The target was precorrin-6A/cobalt-precorrin-6A reductase from Eubacteriales.

Target sequence: MFRLLIFGGTTEGRKLAEYCAERAISAAVSVATRQGAALLPEGVRILCGRLDEEQMKELIRSGYSAVIDATHPYAVEATANIRRACEETGARYLRLIRESSASWGKTVPDMDSLIELL

Starting minibinder sequence: MSLSYIEFVFELIEILLEFDEPFSGEIKVYKDEEGNTVAEAYARLKDKEYVYEIKARAKIDPNGKIKDMSVEVKKEKIKKQ

All structures were computer models, and all effects on binding were predicted from them rather than measured.

The first step changed V to S at position 9, in the binder's first helix, where valine rested against target L96. The predicted verdict was neutral. Serine only grazed L96, so this hydrophobic contact appeared dispensable. The starting sequence remained the working design.

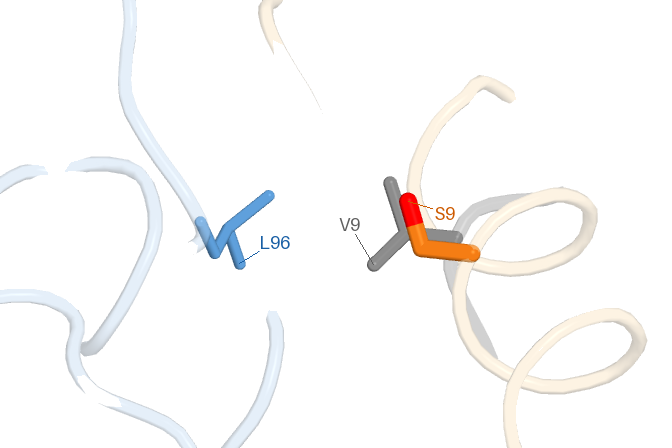
V to S at position 9 beside target L96, with the old side chain gray, the new one orange and the target blue. Here and below, any dashes link polar atoms that lie close in one sampled model; the discussion ignores those that don't recur across predictions.

Next came L to K at position 3, a loop site that brushed target K15 and E22. Predicted affinity was essentially unchanged. Lysine found no stable partner, and the leucine had probably contributed little.

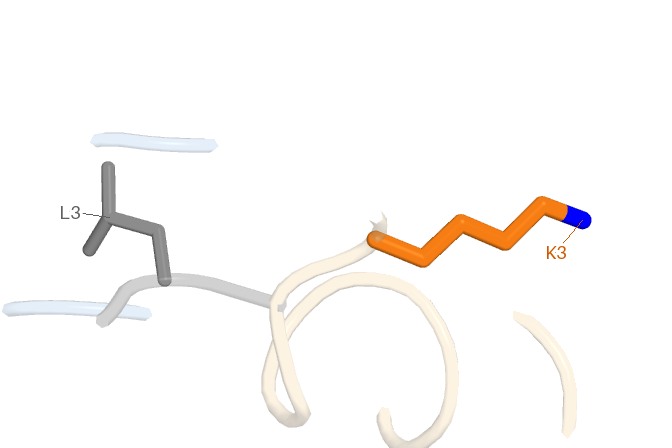
L to K at position 3, with the old binder laid onto the new pose.

The third step changed V to M at position 29, in the binder's first strand. Valine touched target E12 and R98, while its backbone hydrogen-bonded to target I97 and E99. Next to the working design, the variant was predicted to bind about equally well. Methionine kept the backbone bonds and traded the side-chain contacts for target L96, apparently an even exchange.

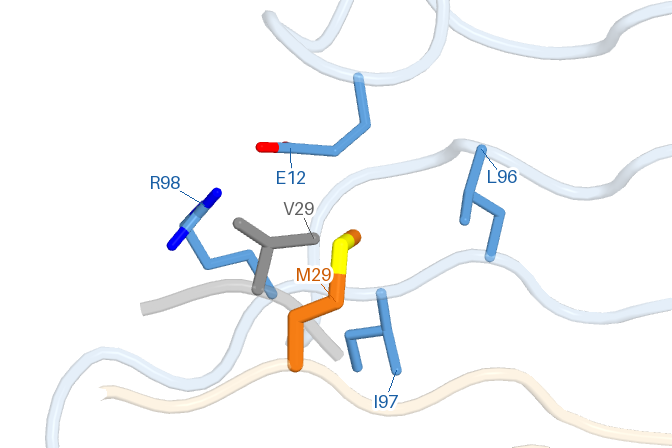
V to M at position 29, with target E12, L96, I97 and R98.

In the first helix, I to Y at position 6 replaced a side chain lying against target K15, L16 and Y19. The computed verdict was a loss. Tyrosine kept those neighbours and hydrogen-bonded to target E12, but binder Y5 lost contact with target K15, and binder L17 lost its backbone bond to target R92. The larger ring may have disturbed the seating of the helix.

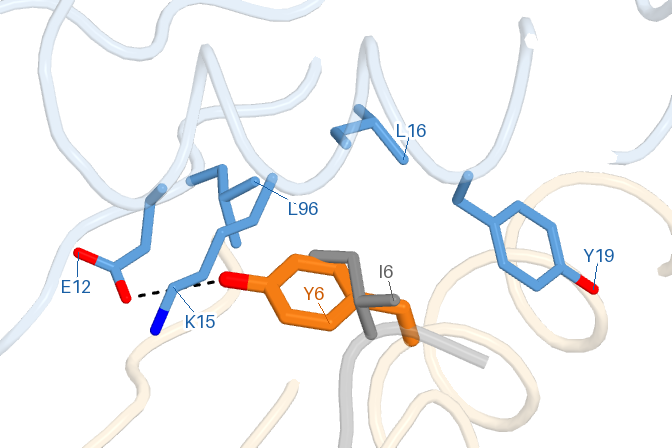
I to Y at position 6, with target E12, K15, L16 and Y19.

The fifth step changed S to G at position 2, a loop residue at the fringe of target K15. Modelled affinity stayed about the same. Glycine remained just as peripheral, suggesting that the serine hydroxyl added little.

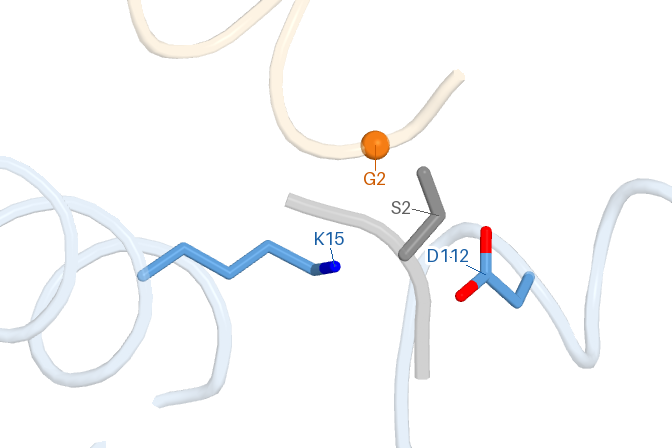
S to G at position 2, with target K15 and D112.

F to K at position 23 altered the loop before the first strand. Phenylalanine lay against target R92 and L94 and shared a backbone hydrogen bond with target Y93. The variant was predicted to bind worse than the working design. Lysine kept the backbone bond but lost L94 and brought a positive charge close to R92. Both lost hydrophobic packing and repulsion were plausible causes.

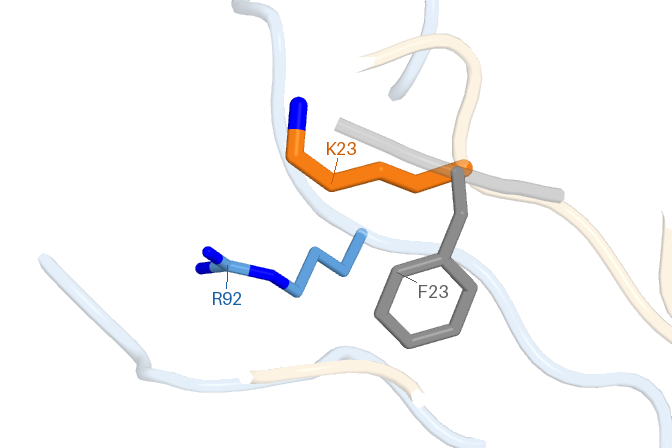
F to K at position 23 beside target R92, with the old binder laid onto the new pose.

The seventh step changed L to F at position 17, in the first helix. Leucine contacted target F2, S65, A66 and R92, with a backbone hydrogen bond to the arginine. The substitution was computed to be neutral. Phenylalanine gave up A66 and the bond but retained the other contacts, so the site seemed to accept either large hydrophobic residue.

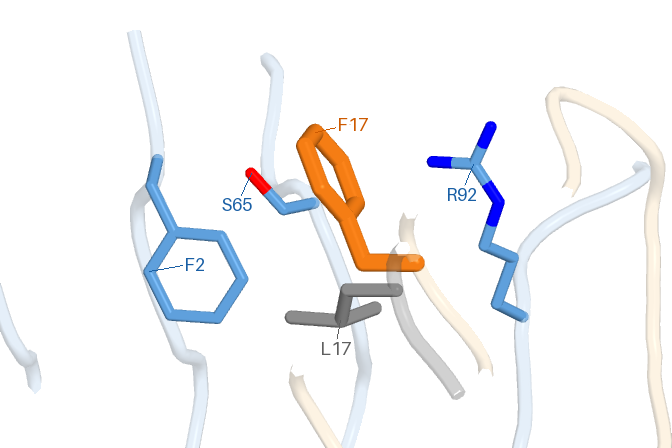
L to F at position 17 near target F2, S65 and R92, with the old binder laid onto the new pose.

G to Y at position 25 added a side chain where the first strand paired with the backbone of target Y93 and R95. Predicted affinity fell sharply. The binder could no longer be placed on the target with confidence, so new contacts could not be assigned. Most likely the closely paired strands left no room for an aromatic ring.

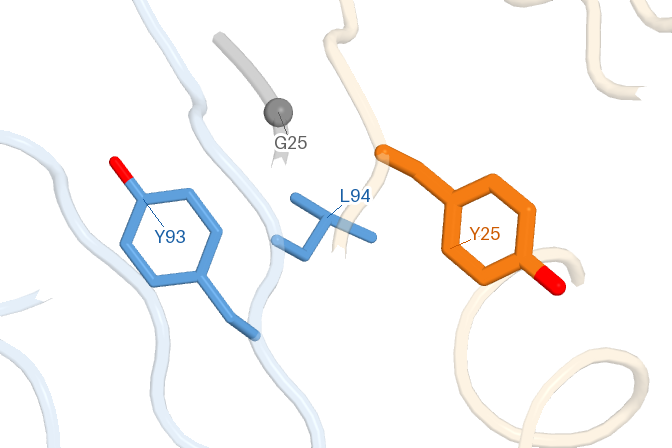
G to Y at position 25, with target Y93 and L94.

The ninth step changed Y to W at position 42, a second-strand site with no lasting target contact. The variant was expected to bind about as well as the working design. Tryptophan also failed to engage the target, which probably explained the indifference.

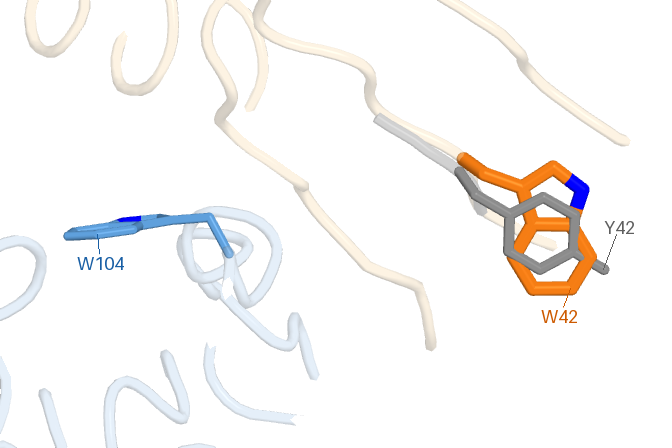
Y to W at position 42, with target W104.

V to I at position 29 returned to the valine that touched target E12 and R98. The predicted verdict was a gain, and this variant became the working design. Isoleucine preserved the strand pairing and reached target L96 while holding R98, though not E12. Methionine had reached L96 but let go of R98, so the advantage may have come from adding bulk while keeping the β-branched shape that suits a strand.

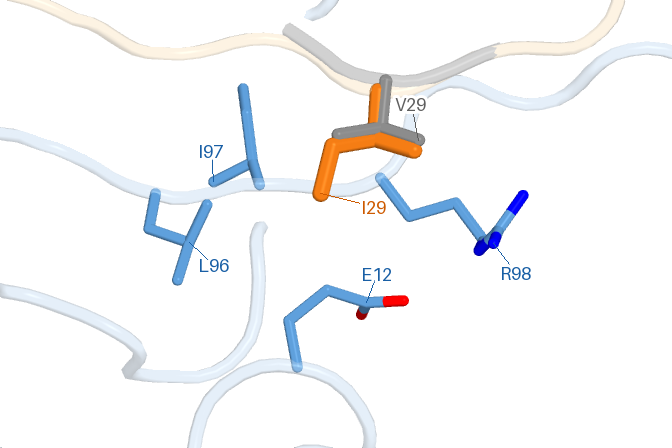
V to I at position 29 near target E12, L96, I97 and R98, with the old binder laid onto the new pose.

The eleventh step changed F to D at position 23, removing the ring that covered target R92 and L94. Computed affinity was greatly reduced. Aspartate held no stable contact, even through its backbone, and the binder shifted. Since both charges had fared badly here, the site seemed to need nonpolar bulk more than a charge opposite to the arginine.

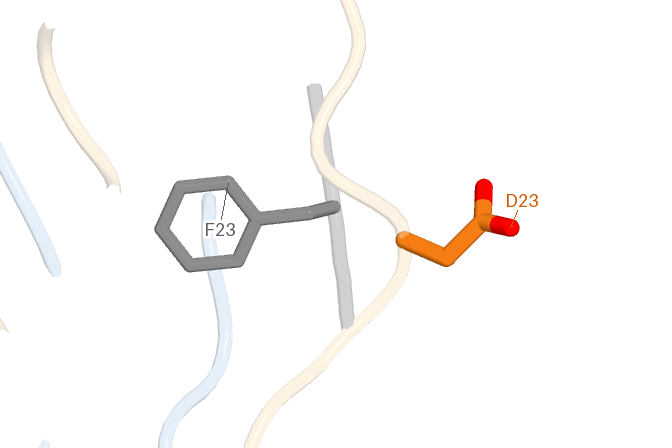
F to D at position 23, with the old binder laid onto the new pose.

R to F at position 44 replaced a second-strand residue that had no regular partner on the target. Next to the working design, predicted binding was about equal. Phenylalanine found no partner either, and a hydrogen bond from binder S24 to target R83 appeared without evident benefit.

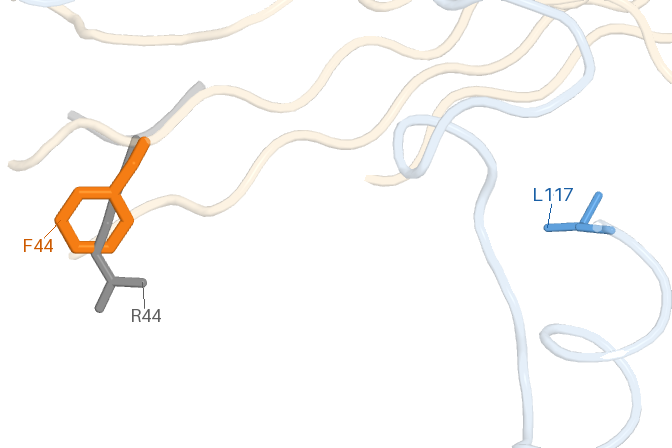
R to F at position 44, with target L117.

The thirteenth step changed L to P at position 17, where leucine met target F2, S65, A66 and R92. The modelled result was a loss. Proline retained only F2 and S65. Unlike the tolerated phenylalanine, it lost the packing against R92, and its lack of a backbone NH may also have distorted the helix.

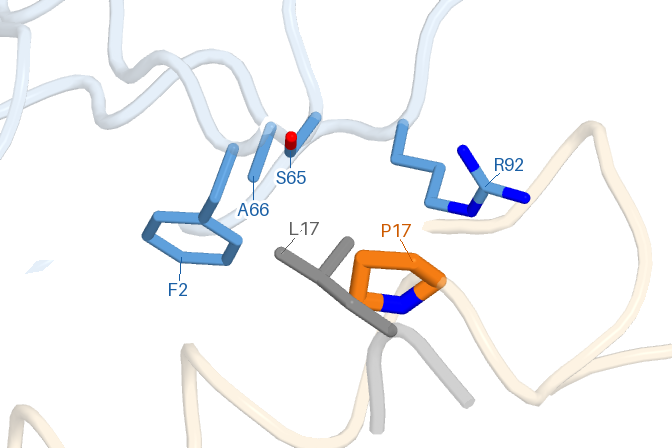
L to P at position 17, with target F2, S65, A66 and R92.

V to I at position 73 enlarged a fourth-strand residue with no persistent target contact. Predicted affinity improved greatly, and the substitution joined I29 in the working design. I73 also stayed out of the interface. Elsewhere, binder I13 exchanged target I68 for F2 and binder K28 settled against target E99, while binder Y5 and V9 lost contacts with target R98 and L96, respectively. These changes did not explain so large a gain; better packing within the binder was one possibility.

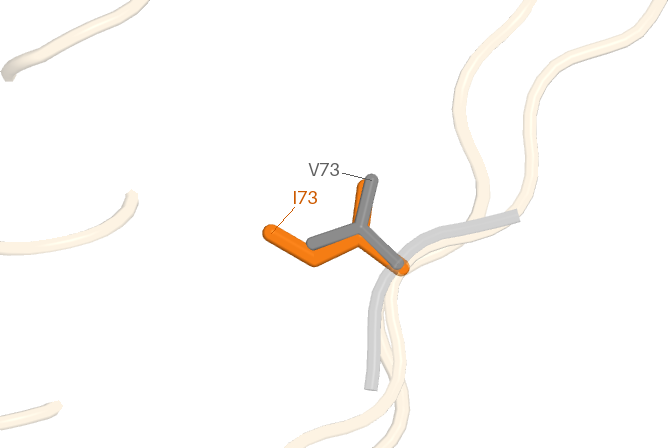
V to I at binder position 73.

The fifteenth step changed P to L at position 22, a loop residue resting on target G90. The variant was predicted to bind far worse than the working design. The binder shifted, leucine met target L94 instead, and binder F23 lost its hold on target R92. The rigid proline had probably shaped the loop that positioned F23.

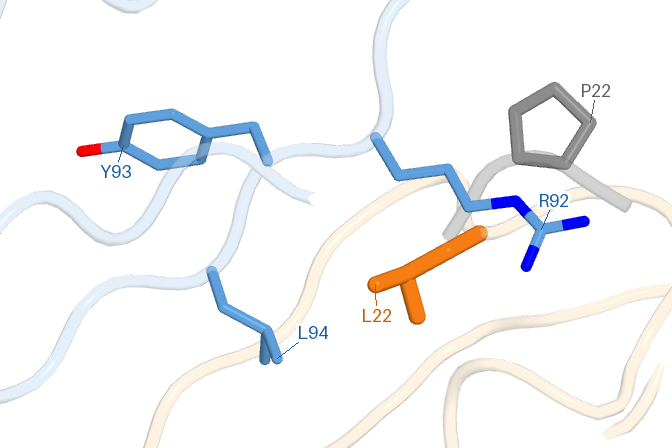
P to L at position 22 near target R92, Y93 and L94, with the old binder laid onto the new pose.

S to T at position 24 modified a first-strand residue that only skimmed target R83 and Y93. The computed verdict was neutral. Threonine touched them just as lightly, its extra methyl group apparently neither helping nor obstructing.

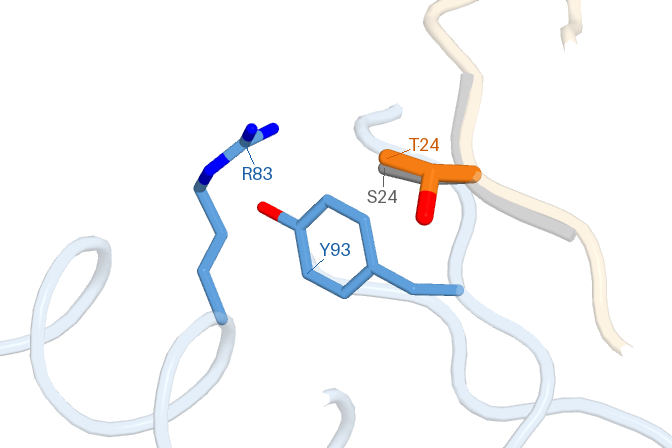
S to T at position 24, with target R83 and Y93.

The seventeenth step changed V to L at position 71, another fourth-strand site outside the interface. Expected affinity was reduced. Leucine made no sustained target contact, but binder F10 lost target L16, and binder I13 moved from target F2 back to I68. Hydrogen bonds gained by binder Y5 and F19 evidently did not compensate. Altered internal packing may have nudged the helix, although the contacts left the cause uncertain.

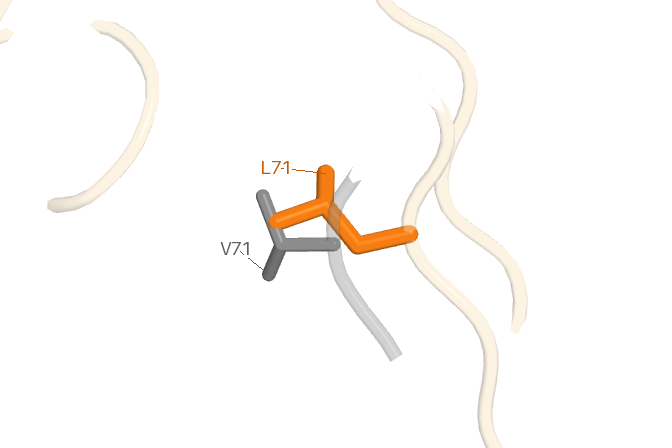
V to L at binder position 71.

The best design carried V to I at both positions 29 and 73, and was predicted to bind far better than the starting design, with a confidently modelled interface.

Final sequence: MSLSYIEFVFELIEILLEFDEPFSGEIKIYKDEEGNTVAEAYARLKDKEYVYEIKARAKIDPNGKIKDMSVEIKKEKIKKQ

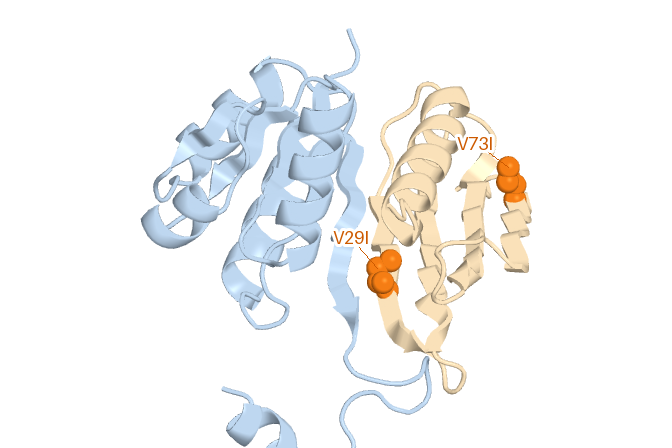
The final complex, with the target pale blue, the binder pale orange and the side chains that differ from the start as orange spheres.

The predictions favored a binder that paired a strand with the target backbone and laid a hydrophobic helix alongside. Binder G25, I27 and I29 supplied the pairing with target Y93, R95, I97 and E99. Glycine was strongly preferred to tyrosine at position 25, and isoleucine, spanning target L96 and R98, was the best residue tried at 29. In the preceding loop, the models favored a rigid proline at 22 and a nonpolar ring at 23 against target R92 and L94.

On the helix, binder I6, F10, I13, L16 and L17 covered a largely hydrophobic surface that included target F2, L16, Y19 and L94, although binder positions 10, 13 and 16 were never varied. Isoleucine was preferred to tyrosine at 6, and either leucine or phenylalanine served at 17. Away from the interface, the predictions favored isoleucine at 73 and valine at 71. The main changes to avoid were bulk at 25, either charge at 23, loss of the proline at 22 and introduction of a proline at 17.